# Reading an antibody interface, mutation by mutation

The target, a molybdopterin-guanine dinucleotide biosynthesis protein from Propionibacteriales: MRSDDPARMEQMRTWLRQVAAALDLDPRLVLDHEEELLGLVAAVAHGPTRPGAPLTAFLVGVAAGRGAEVPPLTARVAALVDEGDWPEARRQVRPTSR

The starting binder, an antibody Fv: VH: QVQLQESGPGLVKPSETLSLTCTVSGFSRFPRAIHWVRQAPGKGLEWLGVIRSGGETHYNTPFTSRLTISVDTSKNQFSLKLSSVTAADTAVYYCARLPELGPDHWGQGTLVTVSS VL: EIVLTQSPDFQSVTPKEKVTITCRASQSAHNFLHWYQQKPDQSPKLLIKHATTLLSGIPSRFSGSGSGTDFTLTINSLEAEDAATYYCQQSVGFPRTFGQGTKLEIK

The predicted pose of the binder on its target:
């Protein structure tokens, strides 16, 4: 994954501003936490579940919409990735990030 | 009980690449995340970065252009490479398991001296 | 980035006295603040996790308090073996950061 590509990152931010506008939301709701949220999605996708990764971000968003703050939410979910009871792949053939 | 041990050259010349290995043993489950922390002589602890066993990384800001952390689960190893070193990179380097719940585990540390 | 500032940098203390060390975060760390002890030529050792949770095997004279931006480590009757450098560390965000350290010496 080439998350450090400036053109890809700016394309992402442009898209998120459009989505936020369409939903009547302040885009800072996601843009102020993009590193935390993208990192969490990557961790979930490469750890417990690839298809669950974007849905994990949705759950964080629901909790944030109910008044919780994003940083402690992402820290709590990251702890589940790192320490939680989920089935492990025995040894990964390609363990490095893309 | 999990044991972590750092290894690598103790002396590195300026402008070269510092390369370290953290070997993990004694585990019932391979660690899901390993942090690297360093400490210059007489100075405080400096967090360098973390890698998850799935390959995801976070680096401390001053090191994003010079630091690469990697994992090879088939060898039970985590690795650190720091390029373009200077005397300011002289430090004891630790690998550590720093879970949010439960106790920490640290390697014994390895001193790397950057000198001509 | 969350900067952690400890106070004091250094303190010389008589045995059996109460010692307090503070850690102030530049942004809220909530309760994701941890305290480490490091003795000379040793690896750091976790004492307190999540501001207030004392780890198993750590003497009860150690305690932690605070949340948000202001945290305190207390040693309620210093013993000679407590001479060490103490660090706070936050895990609420990336990068992880340590305080600059507080060195305690015995008078």

Binder residues carry H: for the heavy chain or L: for the light chain, and target residues have no prefix. Numbering is sequential along each chain.

The site spans helices and adjoining loops. The heavy chain meets an acidic stretch containing D82, E83, W86 and E88, and a less polar patch at A42, A43 and H46. The light chain lies against E69, P71, P72 and A75.

All structures and outcomes here come from computation, not experiment. Each step is compared with the working design, the best variant up to that point.

## 1. H:R29K

Does H:R29K improve complementarity with the target? No, predicted binding is about the same.

In CDR-H1, H:R29 rests against E88. The lysine only grazes D85, and the pose shifts so that H:H58 meets M1 while H:E56 loses its packing against H46. Keeping the positive charge trades contacts for no net benefit, and the start remains the working design.

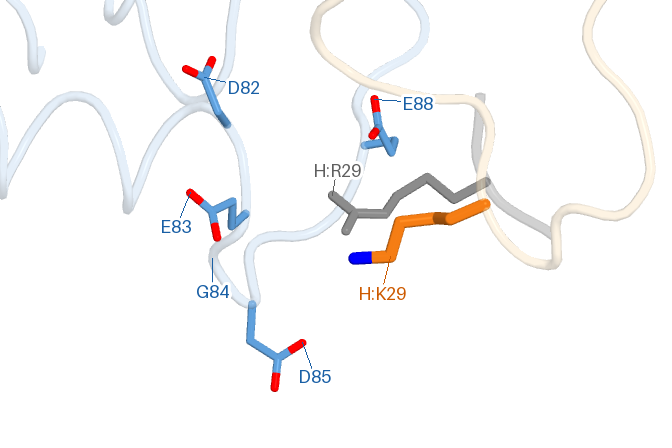
H:R29K near D82, E83, D85 and E88, with the old side chain gray, the new one orange and target residues blue. These views use one predicted model apiece and draw its polar contacts as dashes; the text goes by what most predictions agree on, which may be fewer bonds.

## 2. H:E56L/L:H30Y

Does H:E56L/L:H30Y sacrifice binding strength? No, predicted strength improves, and both mutations enter the working design.

In CDR-H2, H:L56 gives up the glutamate's hydrogen bond to H46 but still covers A42, A43 and H46, a patch that plausibly suits a nonpolar side chain. In CDR-L1, H:Y30's predecessor aside, the light-chain tyrosine L:Y30 keeps the contacts with E69 and P72 and adds P71. Aromatic rings often stack well on prolines.

The pose shifts, bringing H:A33 against D82 while H:R52 leaves A43 and L:V92 leaves P72. Neither mutation can be credited alone.

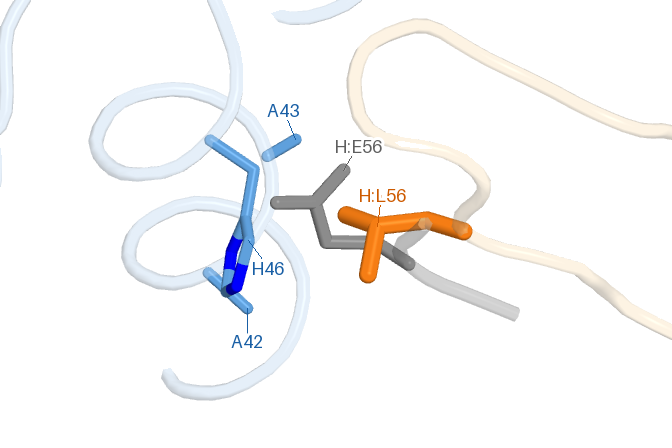
H:E56L beside A42, A43 and H46.

## 3. L:L55E

Does L:L55E help or harm binding? Neither, really, according to the prediction.

Neither leucine nor glutamate at this CDR-L2 position holds a lasting contact with the target. A backbone hydrogen bond appears elsewhere, from H:G102 to E83, but brings no clear advantage. The working design keeps L:L55.

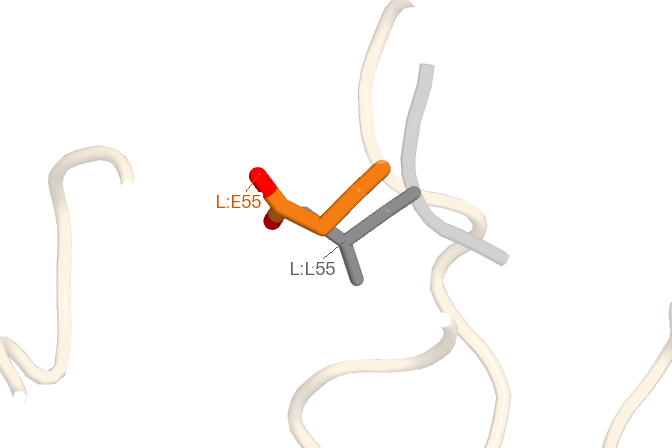
L:L55E, with no target residue near enough to be drawn.

## 4. H:R32Y/L:Y30A

Is the H:R32Y/L:Y30A version a better binder than the working design? No, it is predicted to be far poorer and is set aside.

H:R32 in CDR-H1 lies against D82, W86 and E88, hydrogen bonds to the backbone of G84 and W86, and forms a salt bridge with E88. Tyrosine cannot supply that charge, and alanine at L:30 removes the ring covering E69, P71 and P72. The variant has no reliable pose, and either loss could be responsible.

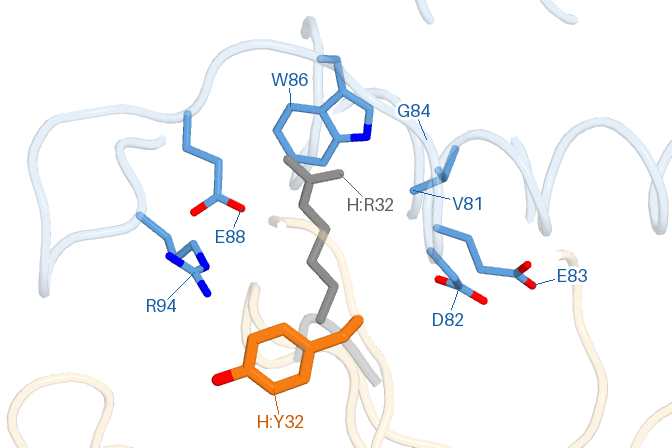
H:R32Y laid onto the earlier pose, near D82, G84, W86 and E88.

## 5. H:S53V/H:L56Y

Does H:S53V/H:L56Y improve the fit at the interface? No, modelled binding worsens sharply, and neither mutation is kept.

H:S53 in CDR-H2 lightly brushes H46, G47, V81 and W86, while H:L56 covers A42, A43 and H46. Both replacements add bulk to one loop, so crowding is a reasonable guess, but the variant cannot be placed well enough to check.

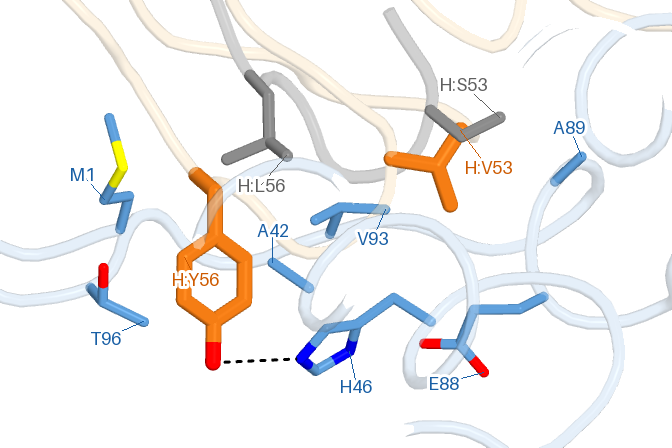
H:S53V/H:L56Y with target residues including M1, A42, H46 and E88.

## 6. H:R52K/L:Y30I

Does H:R52K/L:Y30I give up binding strength? Yes, a great deal of predicted strength is lost, so the working design stands.

H:R52 in CDR-H2 forms a salt bridge with D82, and L:Y30 lies across E69, P71 and P72. Lysine keeps the charge but changes its geometry, while isoleucine offers nonpolar surface without a flat ring. No dependable pose emerges, and this pair alone cannot separate the two effects.

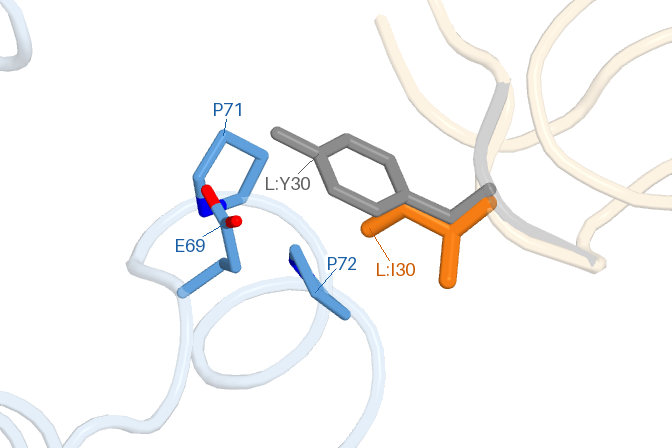
L:Y30I laid onto the earlier pose, beside E69, P71 and P72.

## 7. H:E100H

Put plainly, does H:E100H help or harm? It harms predicted binding severely and is dropped.

H:E100 in CDR-H3 touches A79 and hydrogen bonds through its backbone to E83. Histidine could in principle make the same bond, so the contacts do not explain why the variant lacks a credible pose. The side chain may matter to the loop's shape.

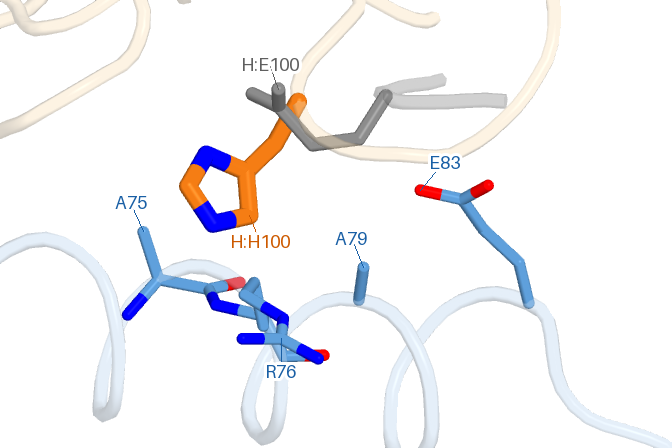
H:E100H laid onto the earlier pose, near A75, R76, A79 and E83.

## 8. H:R52K

Does H:R52K alone make a better binder than the working design? No, the prediction is a far poorer one, and H:R52 stays.

Changing only the salt-bridge partner of D82 leaves no trustworthy pose. Positive charge is apparently not enough: arginine's longer reach and flat, multi-donor tip probably suit this carboxylate better. This mutation could account for step 6 by itself, leaving the effect of L:Y30I unknown.

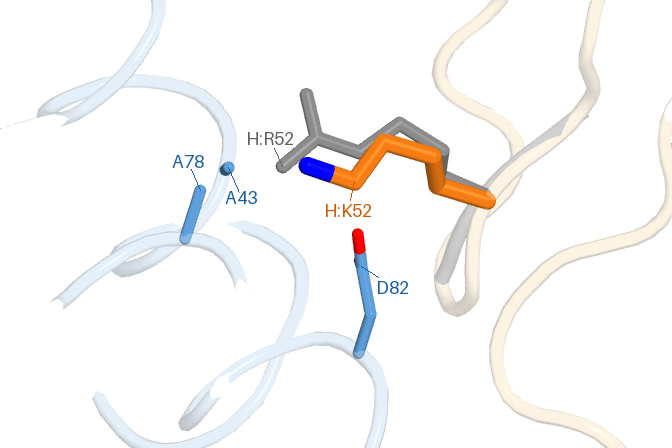
H:R52K laid onto the earlier pose, near A43, A78 and D82.

## 9. H:L56F/H:E100R

Does H:L56F/H:E100R make the surfaces more complementary? No, computed binding is much worse, and the pair is discarded.

Phenylalanine puts a rigid ring where leucine meets A42, A43 and H46. Arginine reverses the charge at H:100, which might look attractive near E83, yet the variant finds no convincing pose. Step 7 makes H:100 a suspect, though the ring may also contribute.

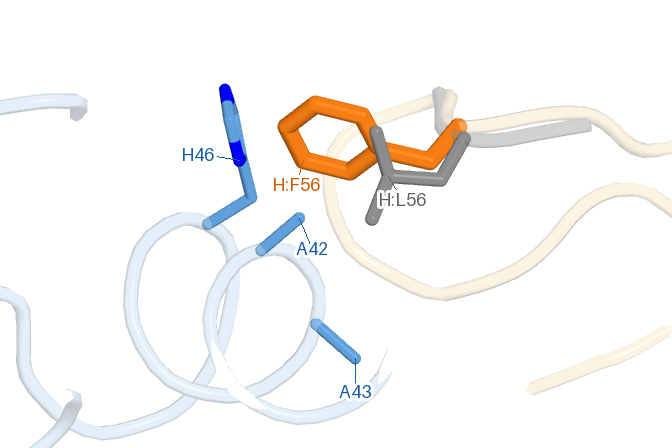
H:L56F laid onto the earlier pose, beside A42, A43 and H46.

## 10. H:A33Y

Does H:A33Y cost binding strength? Yes, the expected cost is large, so alanine is retained.

The methyl group of H:A33 in CDR-H1 sits against D82, which also contacts H:R32 and H:R52. With tyrosine, the binder's placement becomes uncertain. A large ring probably does not fit in this busy spot.

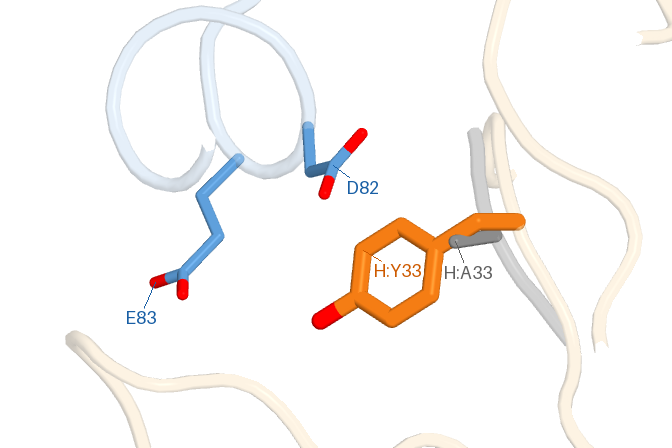
H:A33Y with D82 and E83.

## 11. H:R52S/L:Y30V

Is H:R52S/L:Y30V helpful or harmful? It is very harmful to modelled binding and is not carried forward.

Serine is short and uncharged, so it cannot replace the salt bridge to D82. Valine offers E69, P71 and P72 less surface than tyrosine does. The lack of a reliable pose fits the need for H:R52 seen in step 8, but the share due to L:Y30V is unresolved.

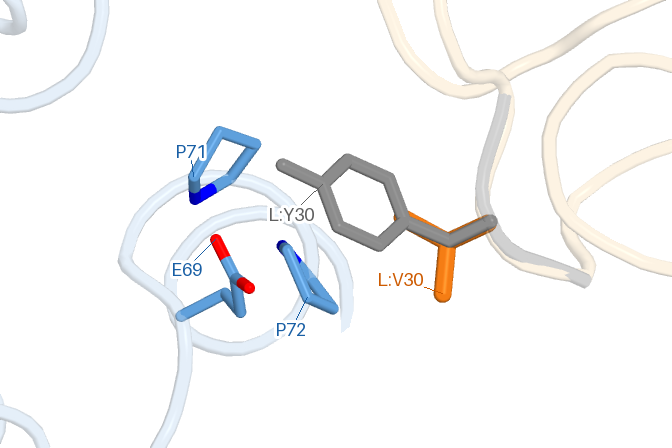
L:Y30V laid onto the earlier pose, beside E69, P71 and P72.

## 12. H:R29T/H:G54Y

Is the H:R29T/H:G54Y version the better binder? No, it is predicted to be poorer than the working design, which stays as it is.

In the working design, H:R29 hydrogen bonds to the backbone of E83, whereas threonine makes no stable contact. In CDR-H2, H:G54 only skims H46, while tyrosine presses against H46 and G47 and hydrogen bonds to the backbone of A43. The pose shifts, with H:R52 regaining A43 and H:L56 losing H46. New contacts do not guarantee a gain, and either mutation could cause the decline.

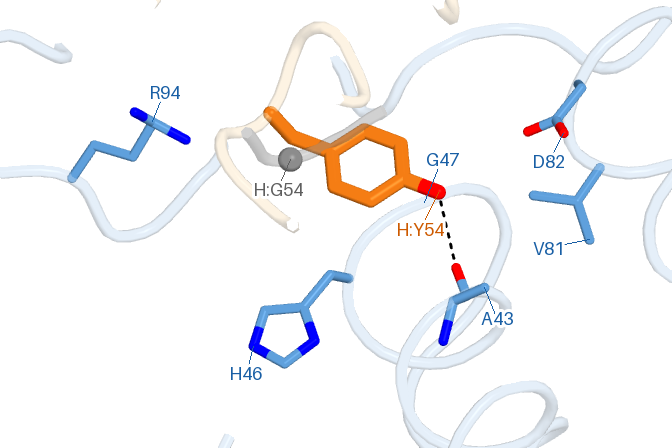
H:G54Y with target residues including A43, H46 and G47.

## 13. L:V92L

Does L:V92L improve complementarity with the target? Yes, predicted binding improves, and the mutation joins the working design.

Both valine and leucine at this CDR-L3 position rest on P71. Elsewhere, H:S53 settles against W86 and H:L56 loses A42. Leucine's extra reach may fit the proline better or subtly reseat the binder, though the contacts do not establish which.

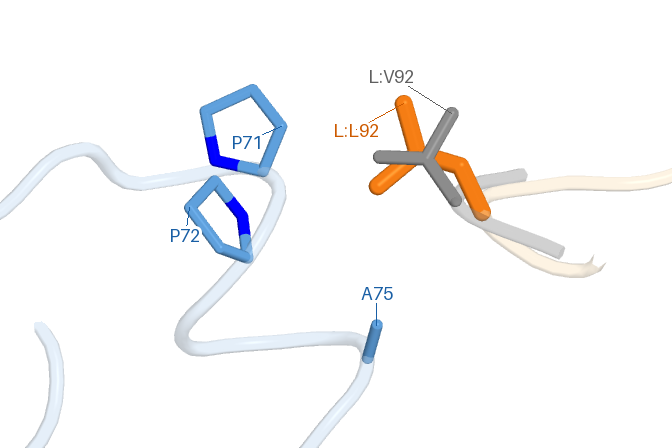
L:V92L beside P71, P72 and A75.

## 14. H:A33V

Does H:A33V sacrifice binding strength? No, computed strength is roughly preserved.

Valine sits against D82 as alanine does, while H:R32 loses its packing on that residue. Together with step 10, this suggests room for a modest side chain but not a large ring. With nothing gained, the working design keeps H:A33.

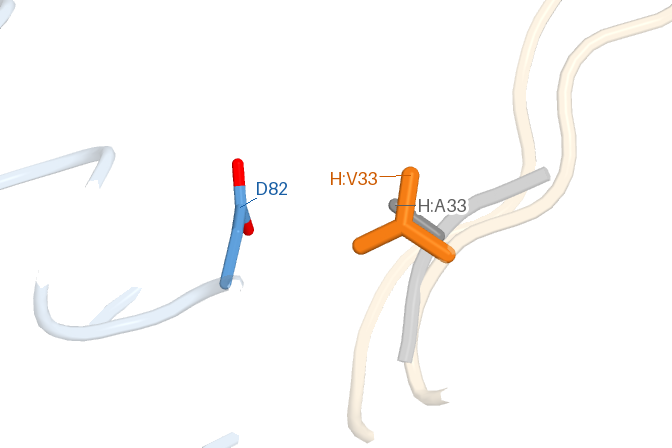
H:A33V beside D82.

## 15. H:P99A

Does H:P99A help or harm binding? It helps in the prediction and is carried forward.

H:P99 in CDR-H3 lies against E83, which alanine hardly reaches. However, H:L101 gains contact with L80, and L:F32 with R76. Removing proline's backbone constraint may let the loop and its neighbours settle more closely against the helix.

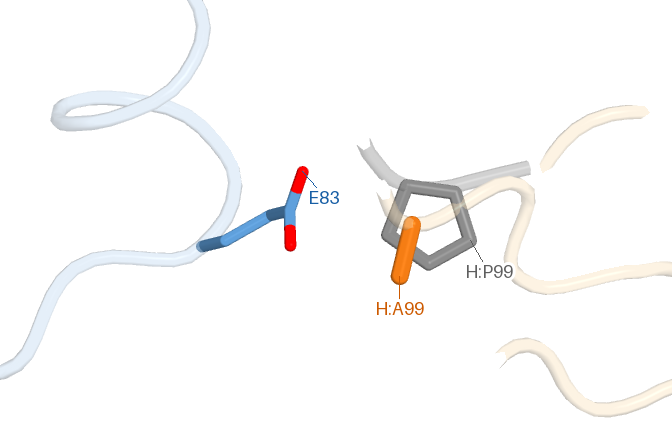
H:P99A beside E83.

## 16. H:E100T/L:L55E

Is the H:E100T/L:L55E version a better binder than the working design? No, it is expected to be far poorer, and neither mutation is kept.

H:E100 makes a backbone hydrogen bond to E83, while L:L55 has no consistent target contact. The variant cannot be positioned with confidence. Since L:L55E alone is neutral in step 3, albeit in an earlier design, H:E100T is the likelier cause, perhaps through a change in loop shape.

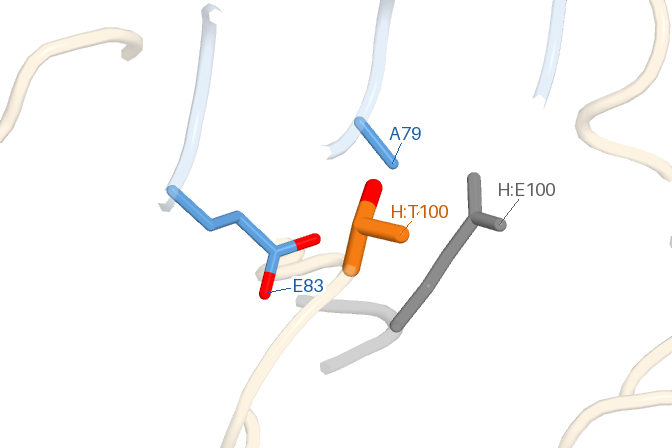
H:E100T laid onto the earlier pose, near A79 and E83.

## What the predictions favor

The best design overall carries H:E56L/H:P99A/L:H30Y/L:V92L. It has a confidently modelled interface and is predicted to bind far better than the start.

Its sequence: VH: QVQLQESGPGLVKPSETLSLTCTVSGFSRFPRAIHWVRQAPGKGLEWLGVIRSGGLTHYNTPFTSRLTISVDTSKNQFSLKLSSVTAADTAVYYCARLAELGPDHWGQGTLVTVSS VL: EIVLTQSPDFQSVTPKEKVTITCRASQSAYNFLHWYQQKPDQSPKLLIKHATTLLSGIPSRFSGSGSGTDFTLTINSLEAEDAATYYCQQSLGFPRTFGQGTKLEIK

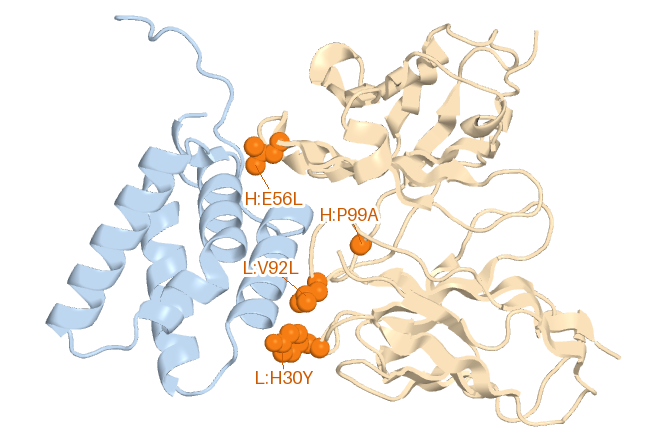
The whole final complex, with the target pale blue, the binder pale orange and side chains that differ from the start as orange spheres.

The predictions favor two arginines facing the acidic stretch. H:R52 pairs with D82, and even lysine is a poor substitute. H:R32 pairs with E88 and bonds to the backbone of G84 and W86, although it is never tested alone. CDR-H3 holds E83 through the backbones of H:E100, H:L101 and H:G102, with the leucine against A79 and L80. That loop does best with alanine at H:99 and glutamate retained at H:100.

Around these polar anchors, the predictions favor nonpolar packing: leucine at L:92 on P71, with L:F32 lying along P72, A75 and R76. Leucine at H:56 on A43 and H46 and tyrosine at L:30 are supported as a pair, the tyrosine covering both prolines and hydrogen bonding to E69.

The changes to avoid, on this computed evidence, are replacing H:R52 or H:E100 and putting a large ring at H:33, where alanine or valine fits. Added bulk at H:53, H:54 or H:56 also deserves caution, though each fares poorly only alongside a second mutation and is untested alone.